User: The target is a DUF4440 domain-containing protein from Catenulispora, possibly just one domain of it: MGSEHPDKSVQAVFKAMSEAWAAPDATEFVACYTDDATVIGPGIYLRGREDISRSMAAAFAGPLKDSSRPHSVQAVRFLPGGTAIVVTRSATILPGEAVASPDRQHLVTWLLTRHDGGWLVEANHMCQA
The starting design is a 93-residue minibinder: SNEKKFEVKQPSGDVTVIIEVEGDPDAEHEVDGNEITITLTNLPDSMTDLDGSPLYVELRGEADNYLAPIDFELDGKTLTITITLTPLEDVLR

Computed backbone of the complex, before any changes:
Amino acid sequence: MGSEHPDKSVQAVFKAMSEAWAAPDATEFVACYTDDATVIGPGIYLRGREDISRSMAAAFAGPLKDSSRPHSVQAVRFLPGGTAIVVTRSATILPGEAVASPDRQHLVTWLLTRHDGGWLVEANHMCQA
Amino acid sequence: SNEKKFEVKQPSGDVTVIIEVEGDPDAEHEVDGNEITITLTNLPDSMTDLDGSPLYVELRGEADNYLAPIDFELDGKTLTITITLTPLEDVLR
Repeated sequence: MGSEHPDKSVQAVFKAMSEAWAAPDATEFVACYTDDATVIGPGIYLRGREDISRSMAAAFAGPLKDSSRPHSVQAVRFLPGGTAIVVTRSATILPGEAVASPDRQHLVTWLLTRHDGGWLVEANHMCQA
Repeated sequence: SNEKKFEVKQPSGDVTVIIEVEGDPDAEHEVDGNEITITLTNLPDSMTDLDGSPLYVELRGEADNYLAPIDFELDGKTLTITITLTPLEDVLR
């Protein structure tokens, strides 16, 4: 009976992250990550929610103000043990842009883990697309 | 290999959907506008939740033209996968 809620979709994580980005809301953004999550990209290595929150709050106050970051899901693989691997094409779109510049277009691998109430990001790794 | 594969024609570019799932479930899909609904029935008893069994969904072709949310709903031995192919140009305008 009580555990028949299969509605914690992988999409809910990406929707929440995109919404937090556009708000912007660094606290809600970091809530999509596990406590010890890692974020890696060109020139970026963030470790844990505090590091992620601080980095995103600074970016939202500066260069990423009024930006959006859509995620185009390319593949989803569910694995035993409450793990999912997702590949997205993700881009950071600045105000007034129709298309992100190439250095803000990314191919991203996400490692998600299942928790009460849904999926959280345990790690992601992005590179220029 | 239990691959299900089909092409979806869309105004902003065609997308190929690939699904790999254990067993030999029956597969049907419907396209209503930009919404694709895939229904897998007669799933094996081992598919009691999504995080307990291998399931793979991939979008190919012109898929990167879309913000393509993929939702999963498992109810008994039926899995419903809903993909919404929203053109990125519509989201970014």
Where do they meet?

Advisor: Mainly along the target's P70 to G82 stretch, most of it strand. Binder strands 5 and 6 form backbone hydrogen bonds there, while binder loops reach the target's R89 and R114. All structures and binding effects here are computed; none of these binders has been made or tested.

User: The first candidate carries E20V and L67F. Which way does binding move?

Advisor: Sharply downward, by prediction. In the binder, E20 on strand 2 only grazes the target's R77, while L67 on strand 6 rests against the target's P70 and H71. Phenylalanine may be too bulky there, but the candidate has no reliable pose to inspect.

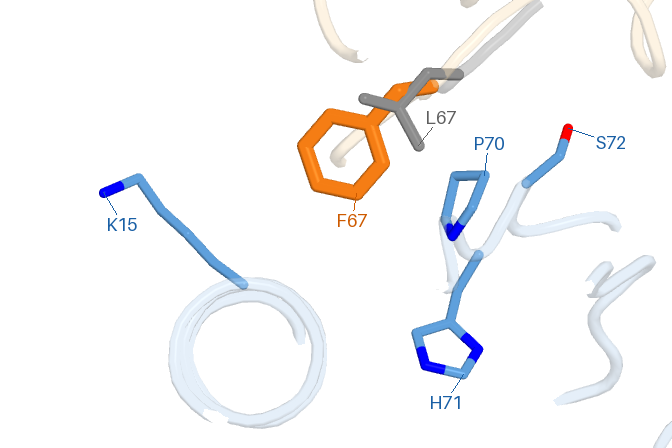
L67F near the target's P70, H71 and S72, with the old side chain gray, the new one orange and target residues blue. These views use one predicted model apiece and draw its polar contacts as dashes; the text counts only contacts that most of the models share.

User: Will L50V with Y56Q let the binder engage the target more strongly?

Advisor: No, far less strongly, the prediction says. Loop residue L50 lies against the target's F78, and Y56 on strand 5 against its A75 and R77. Both replacements are smaller and could cover less surface, though the model cannot place this candidate with confidence.

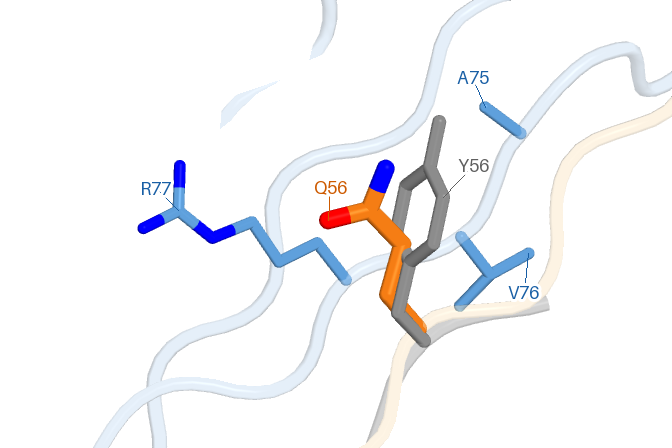
Y56Q beside the target's A75, V76 and R77.

User: Good or bad for binding: L55F with D64L?

Advisor: Very bad, as modelled, with no dependable pose. L55 on strand 5 packs against the target's F78 and hydrogen-bonds to its backbone. Loop residue D64 makes a salt bridge with the target's R89, which leucine cannot form. Lost charge or added bulk could be responsible.

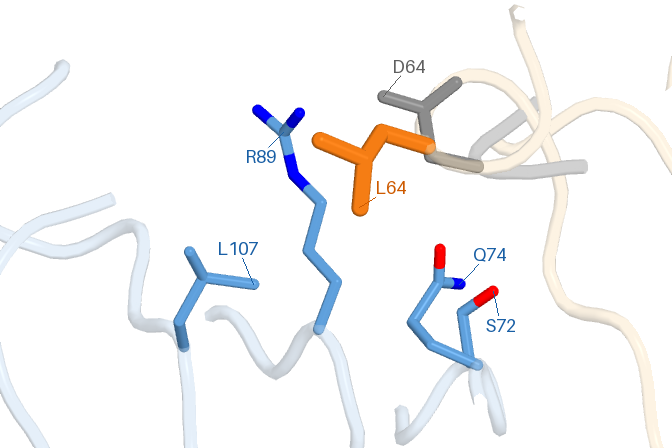
D64L with the target's S72, Q74, R89 and L107.

User: Should I prioritize Q10N with V21I when choosing which binders to make?

Advisor: Yes, predicted binding rises, and this candidate becomes the parent sequence. Position 10 is in a loop and 21 on strand 2. Neither touches the target consistently before or after, so contacts don't explain the gain.

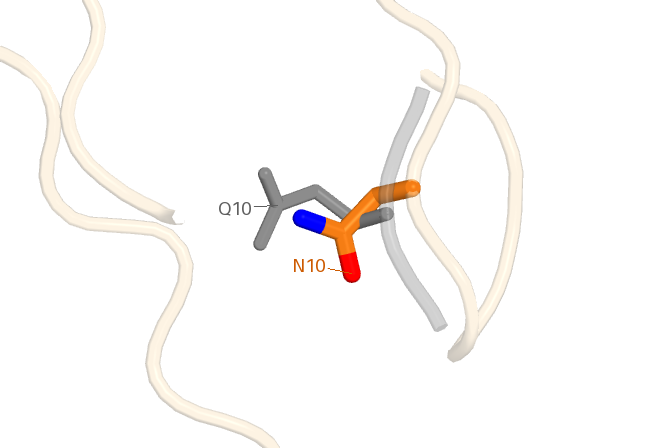
Q10N, with no target residue close enough to draw.

User: I was wondering whether P54G with A68K makes this a weaker binder.

Advisor: Yes, it is predicted to be weaker. Loop position 54 just brushes the target's F78 either way. On strand 6, A68 hardly reaches the target's V73, whereas lysine hydrogen-bonds to its S72 and the V73 backbone. However, binder D51 gives up its backbone pairing with the target's G81 and G82 and its packing on G82, gaining only a different hydrogen bond there. A flexible glycine may unsettle that loop.

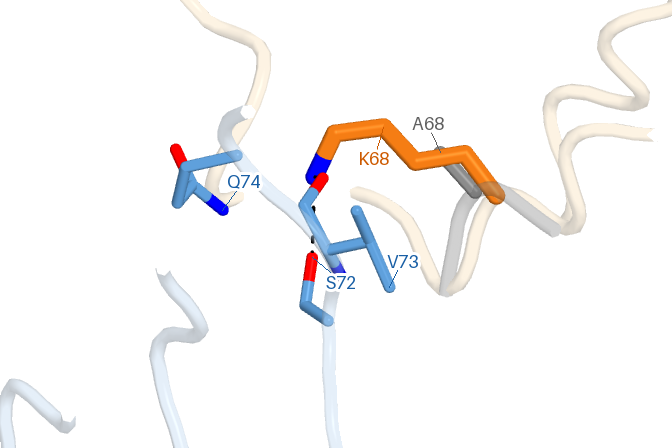
A68K alongside the target's S72, V73 and Q74.

User: Tell me whether L59V with L92H affects binding.

Advisor: It seems to: predicted binding weakens greatly, and the pose becomes uncertain. L59 on strand 5 pairs backbones with the target's Q74, and L92 in the binder's helix lies on the target's P70 and I93. Polar histidine may suit that nonpolar patch poorly, or the shorter valine may support the strand less well.

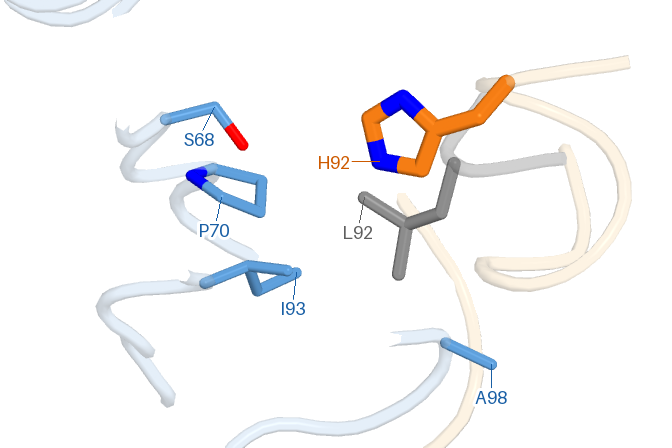
L92H, laid onto the earlier design's pose, near the target's P70, I93 and A98.

User: For A63R with L67V, what is the direction of any change?

Advisor: Steeply downward in the model, which finds no convincing pose. Loop residue A63 skims the target's S72 and Q74, and L67 packs against its P70. Arginine adds bulk and positive charge near the target's R89, while valine shortens the reach toward P70. Either might hurt.

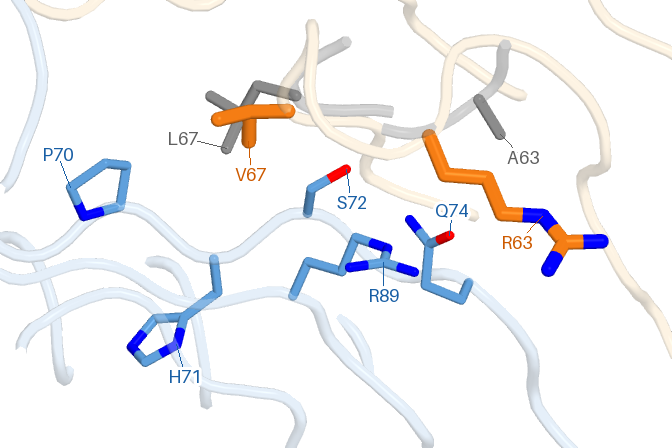
L67V and A63R with the target's P70, H71, S72, Q74 and R89.

User: Will L55F with L59A give a stronger hold on the target?

Advisor: No, a much weaker one is predicted, without a trustworthy pose. These leucines make strand 5's backbone bonds to the target's F78 and Q74. The replacements could form those bonds too, so side-chain fit may be the problem. L55F has now appeared in two poor candidates, but never alone.

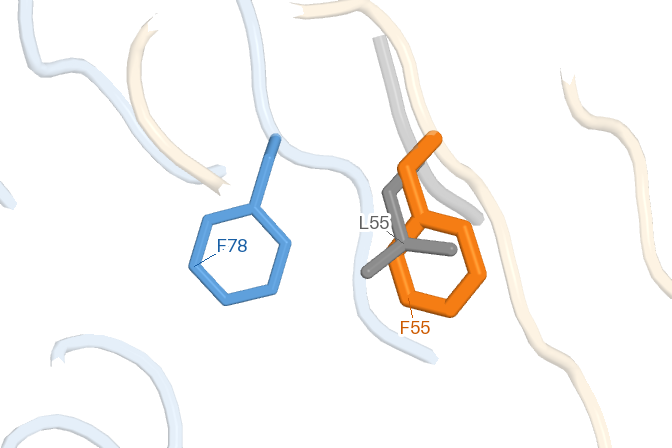
L55F next to the target's F78.

User: Is Y56R with D71T good or bad?

Advisor: Very bad for predicted binding. R56 still touches the target's R77 but loses tyrosine's contact with its A75, and the neighboring positive charges probably repel. Position 71 on strand 6 stays in faint contact with the target's S9 and Q11. Binder G52 gains a backbone bond to the target's L79, but binder D51 loses its bonds to G81 and G82 and its packing against W119.

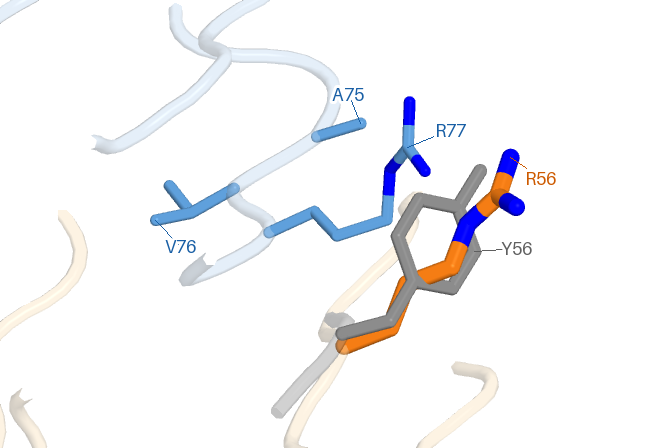
Y56R near the target's A75, V76 and R77.

User: Does A63Q with F72I deserve priority?

Advisor: No, computed binding falls a long way, and no pose is credible. A63 is only in light contact with the target's S72 and Q74, but F72 on strand 6 covers its V76 and F78. Isoleucine may fill that hydrophobic patch less well than a ring, though A63Q could contribute.

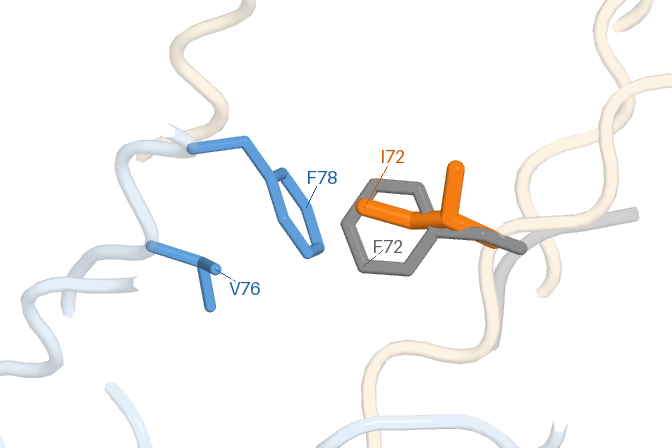
F72I by the target's V76 and F78.

User: Might Y56Q with P69I make a weaker binder?

Advisor: Not weaker; stronger, in fact, by prediction, so this becomes the parent sequence. Q56 keeps contact with the target's R77 but not its A75. Position 69 on strand 6 touches the target's Q11 as either residue. Binder A68 gains backbone hydrogen bonds to the target's S72 and V73, while binder L67 shifts from P70 to S72 and binder L92 leaves I93. Removing proline plausibly frees the strand to pair better, although P69I isn't isolated. Y56Q is evidently tolerable in this combination.

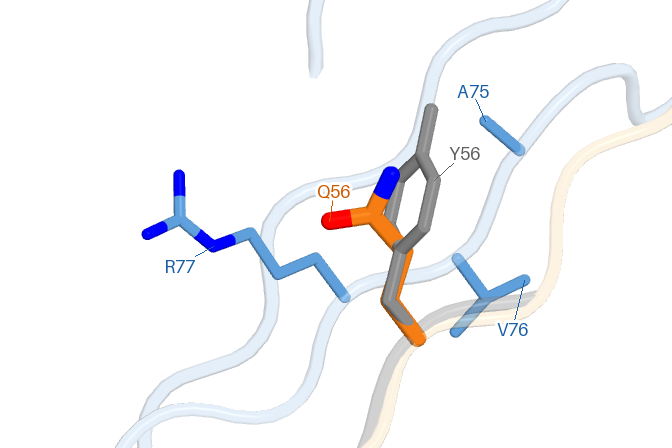
Y56Q with the target's A75, V76 and R77.

User: Does Q56Y with D64E affect binding?

Advisor: It seems to: modelled binding improves, making this the parent sequence. The restored tyrosine lies across the target's V76 as well as R77. D64 only packs against the target's R89 in the outgoing parent, whereas the longer glutamate also forms a salt bridge. Either or both could explain the gain.

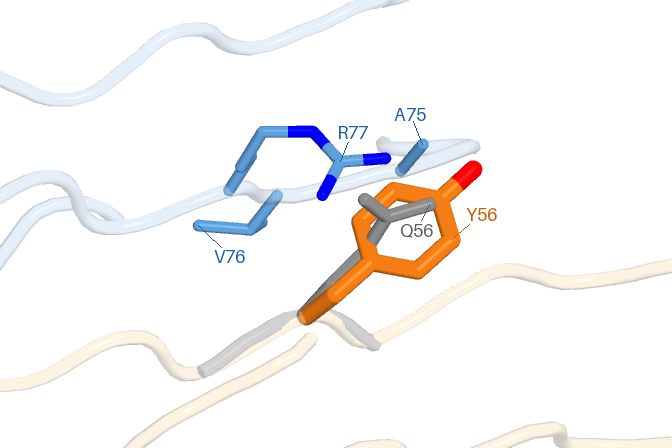
Q56Y beside the target's A75, V76 and R77.

User: Which way does binding go with D51Q and A68H?

Advisor: Far downward, as computed, with the pose in doubt. D51 sits against the target's G82, and A68 makes backbone bonds to its S72 and V73. Glutamine removes a negative charge near the target's R114, and histidine may crowd the paired strands.

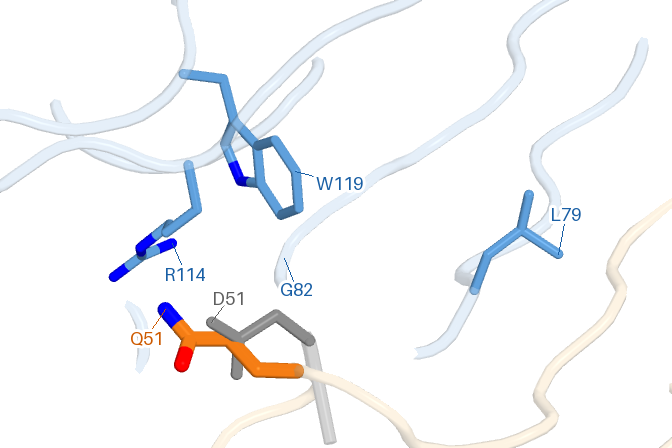
D51Q among the target's L79, G82, R114 and W119.

User: Will L55D with E73A engage the target more strongly?

Advisor: No, much less strongly, according to the model. D55 keeps the backbone bond to the target's F78 but loses the side-chain packing. Binder S53 moves onto F78, while binder L50, D51 and Y56 lose their packing on the target's F78, G82 and V76, respectively. Position 73 on strand 6 has no lasting contact either way, so a charge at this hydrophobic patch is the likelier cause.

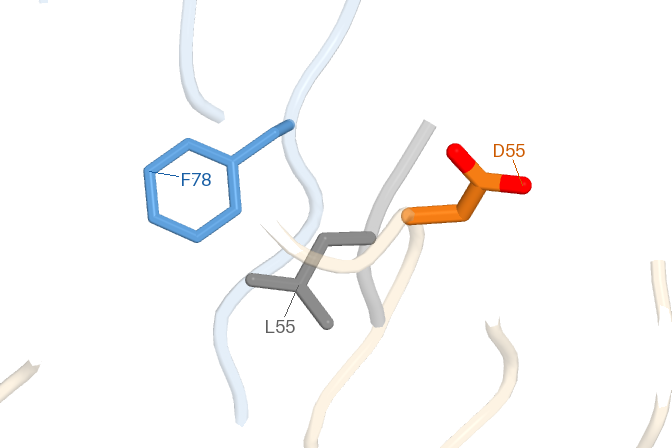
L55D next to the target's F78.

User: Good or bad: Y56V with Y66L?

Advisor: Very bad, the prediction says. V56 touches the target's R77 but no longer its V76. On strand 6, L66 keeps tyrosine's backbone bond to the target's S72. Binder L67 and L92 regain the target's P70 and I93, yet that doesn't compensate. Losing one or both aromatic rings may be the cost.

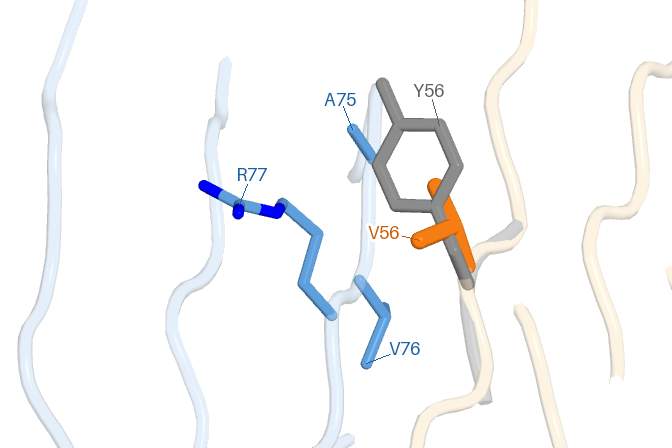
Y56V near the target's A75, V76 and R77.

User: Should I prioritize Y56E with A68G?

Advisor: No, expected binding drops sharply. E56 touches the target's R77 without forming a salt bridge and loses its V76. G68 retains the backbone bonds to the target's S72 and V73, and binder I70 adds one to Q11. The contacts explain little, though glycine may destabilize the strand.

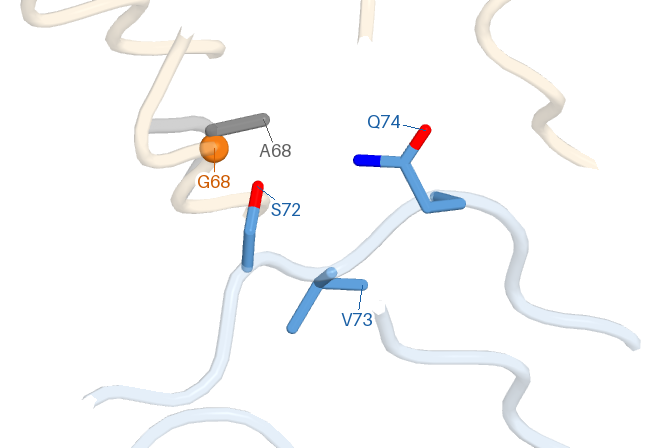
A68G alongside the target's S72, V73 and Q74.

User: I was wondering whether Y56F with I69Q weakens the binder.

Advisor: Not weaker, just about equivalent in the prediction, and the parent sequence stays. F56 packs against the target's R77 but not its V76. Q69 keeps the contact with the target's Q11, to which binder I70 gains a backbone hydrogen bond. Unless the effects cancel, neither tyrosine's hydroxyl nor isoleucine itself is essential.

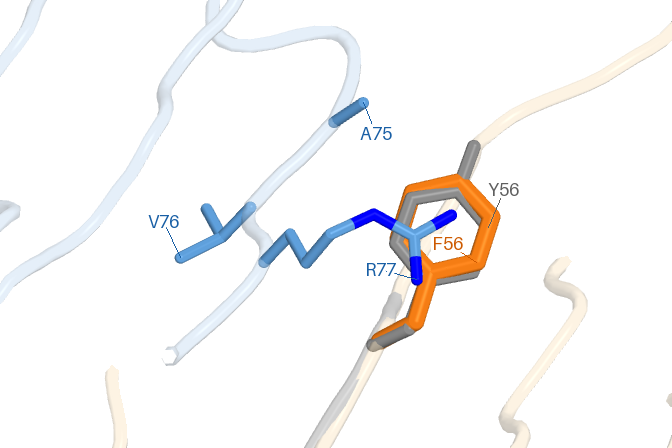
Y56F with the target's A75, V76 and R77.

User: Tell me whether L59N with Y66F changes binding.

Advisor: It appears to: predicted binding weakens greatly. N59 keeps the backbone bond to the target's Q74, but F66 loses the one to its S72. Binder Y56 and E64 stop packing on the target's V76 and R89, while binder L67 and L92 return to P70 and I93. Either mutation could cause this rearrangement.

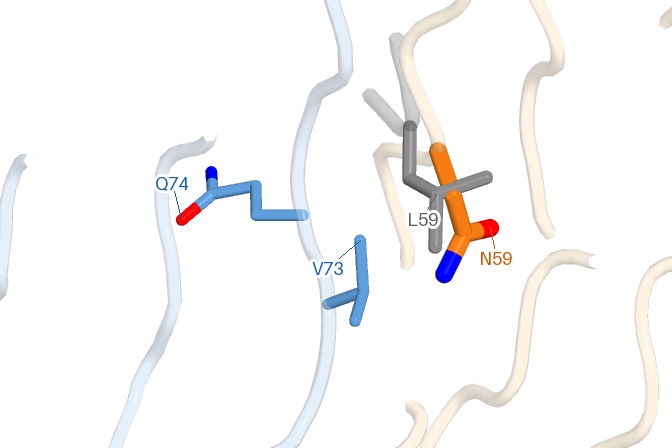
L59N near the target's V73 and Q74.

User: Which design comes out best?

Advisor: The parent sequence carrying Q10N, V21I, D64E and P69I, with Y56 restored. Its modelled interface is confident, and it is predicted to bind far better than the start.
Its sequence is: SNEKKFEVKNPSGDVTVIIEIEGDPDAEHEVDGNEITITLTNLPDSMTDLDGSPLYVELRGEAENYLAIIDFELDGKTLTITITLTPLEDVLR

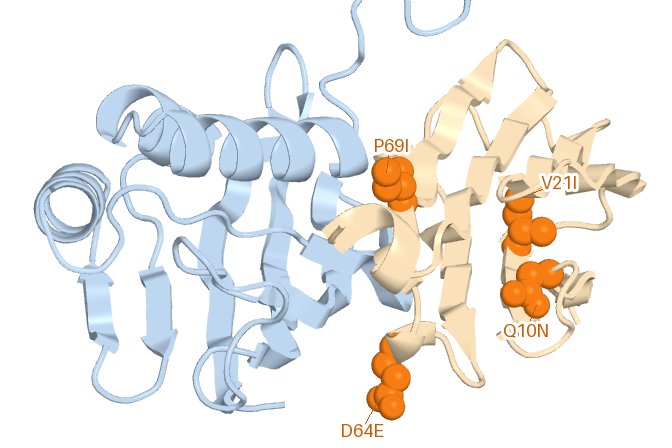
The final complex, with the target pale blue, the binder pale orange and side chains that differ from the start as orange spheres.

User: What does this target want from a binder?

Advisor: The predictions favor backbone pairing along the target's S72 to F78, through binder positions 55, 57, 59, 66 and 68. Around the target's V76 and F78, they favor hydrophobic side chains, supplied by binder L50, L55 and F72. They lean toward an aromatic at binder position 56 against the target's R77, though glutamine can serve, and toward glutamate at 64 to reach its R89. At binder position 69, isoleucine or glutamine looks preferable to proline.

They argue against a charge at binder position 55 and a positive one at 56. Binder D51, L59, A63, Y66, L67 and A68 look safest left alone, since every candidate changing them loses predicted binding. Mutations come in pairs throughout, so each single-position preference remains an inference.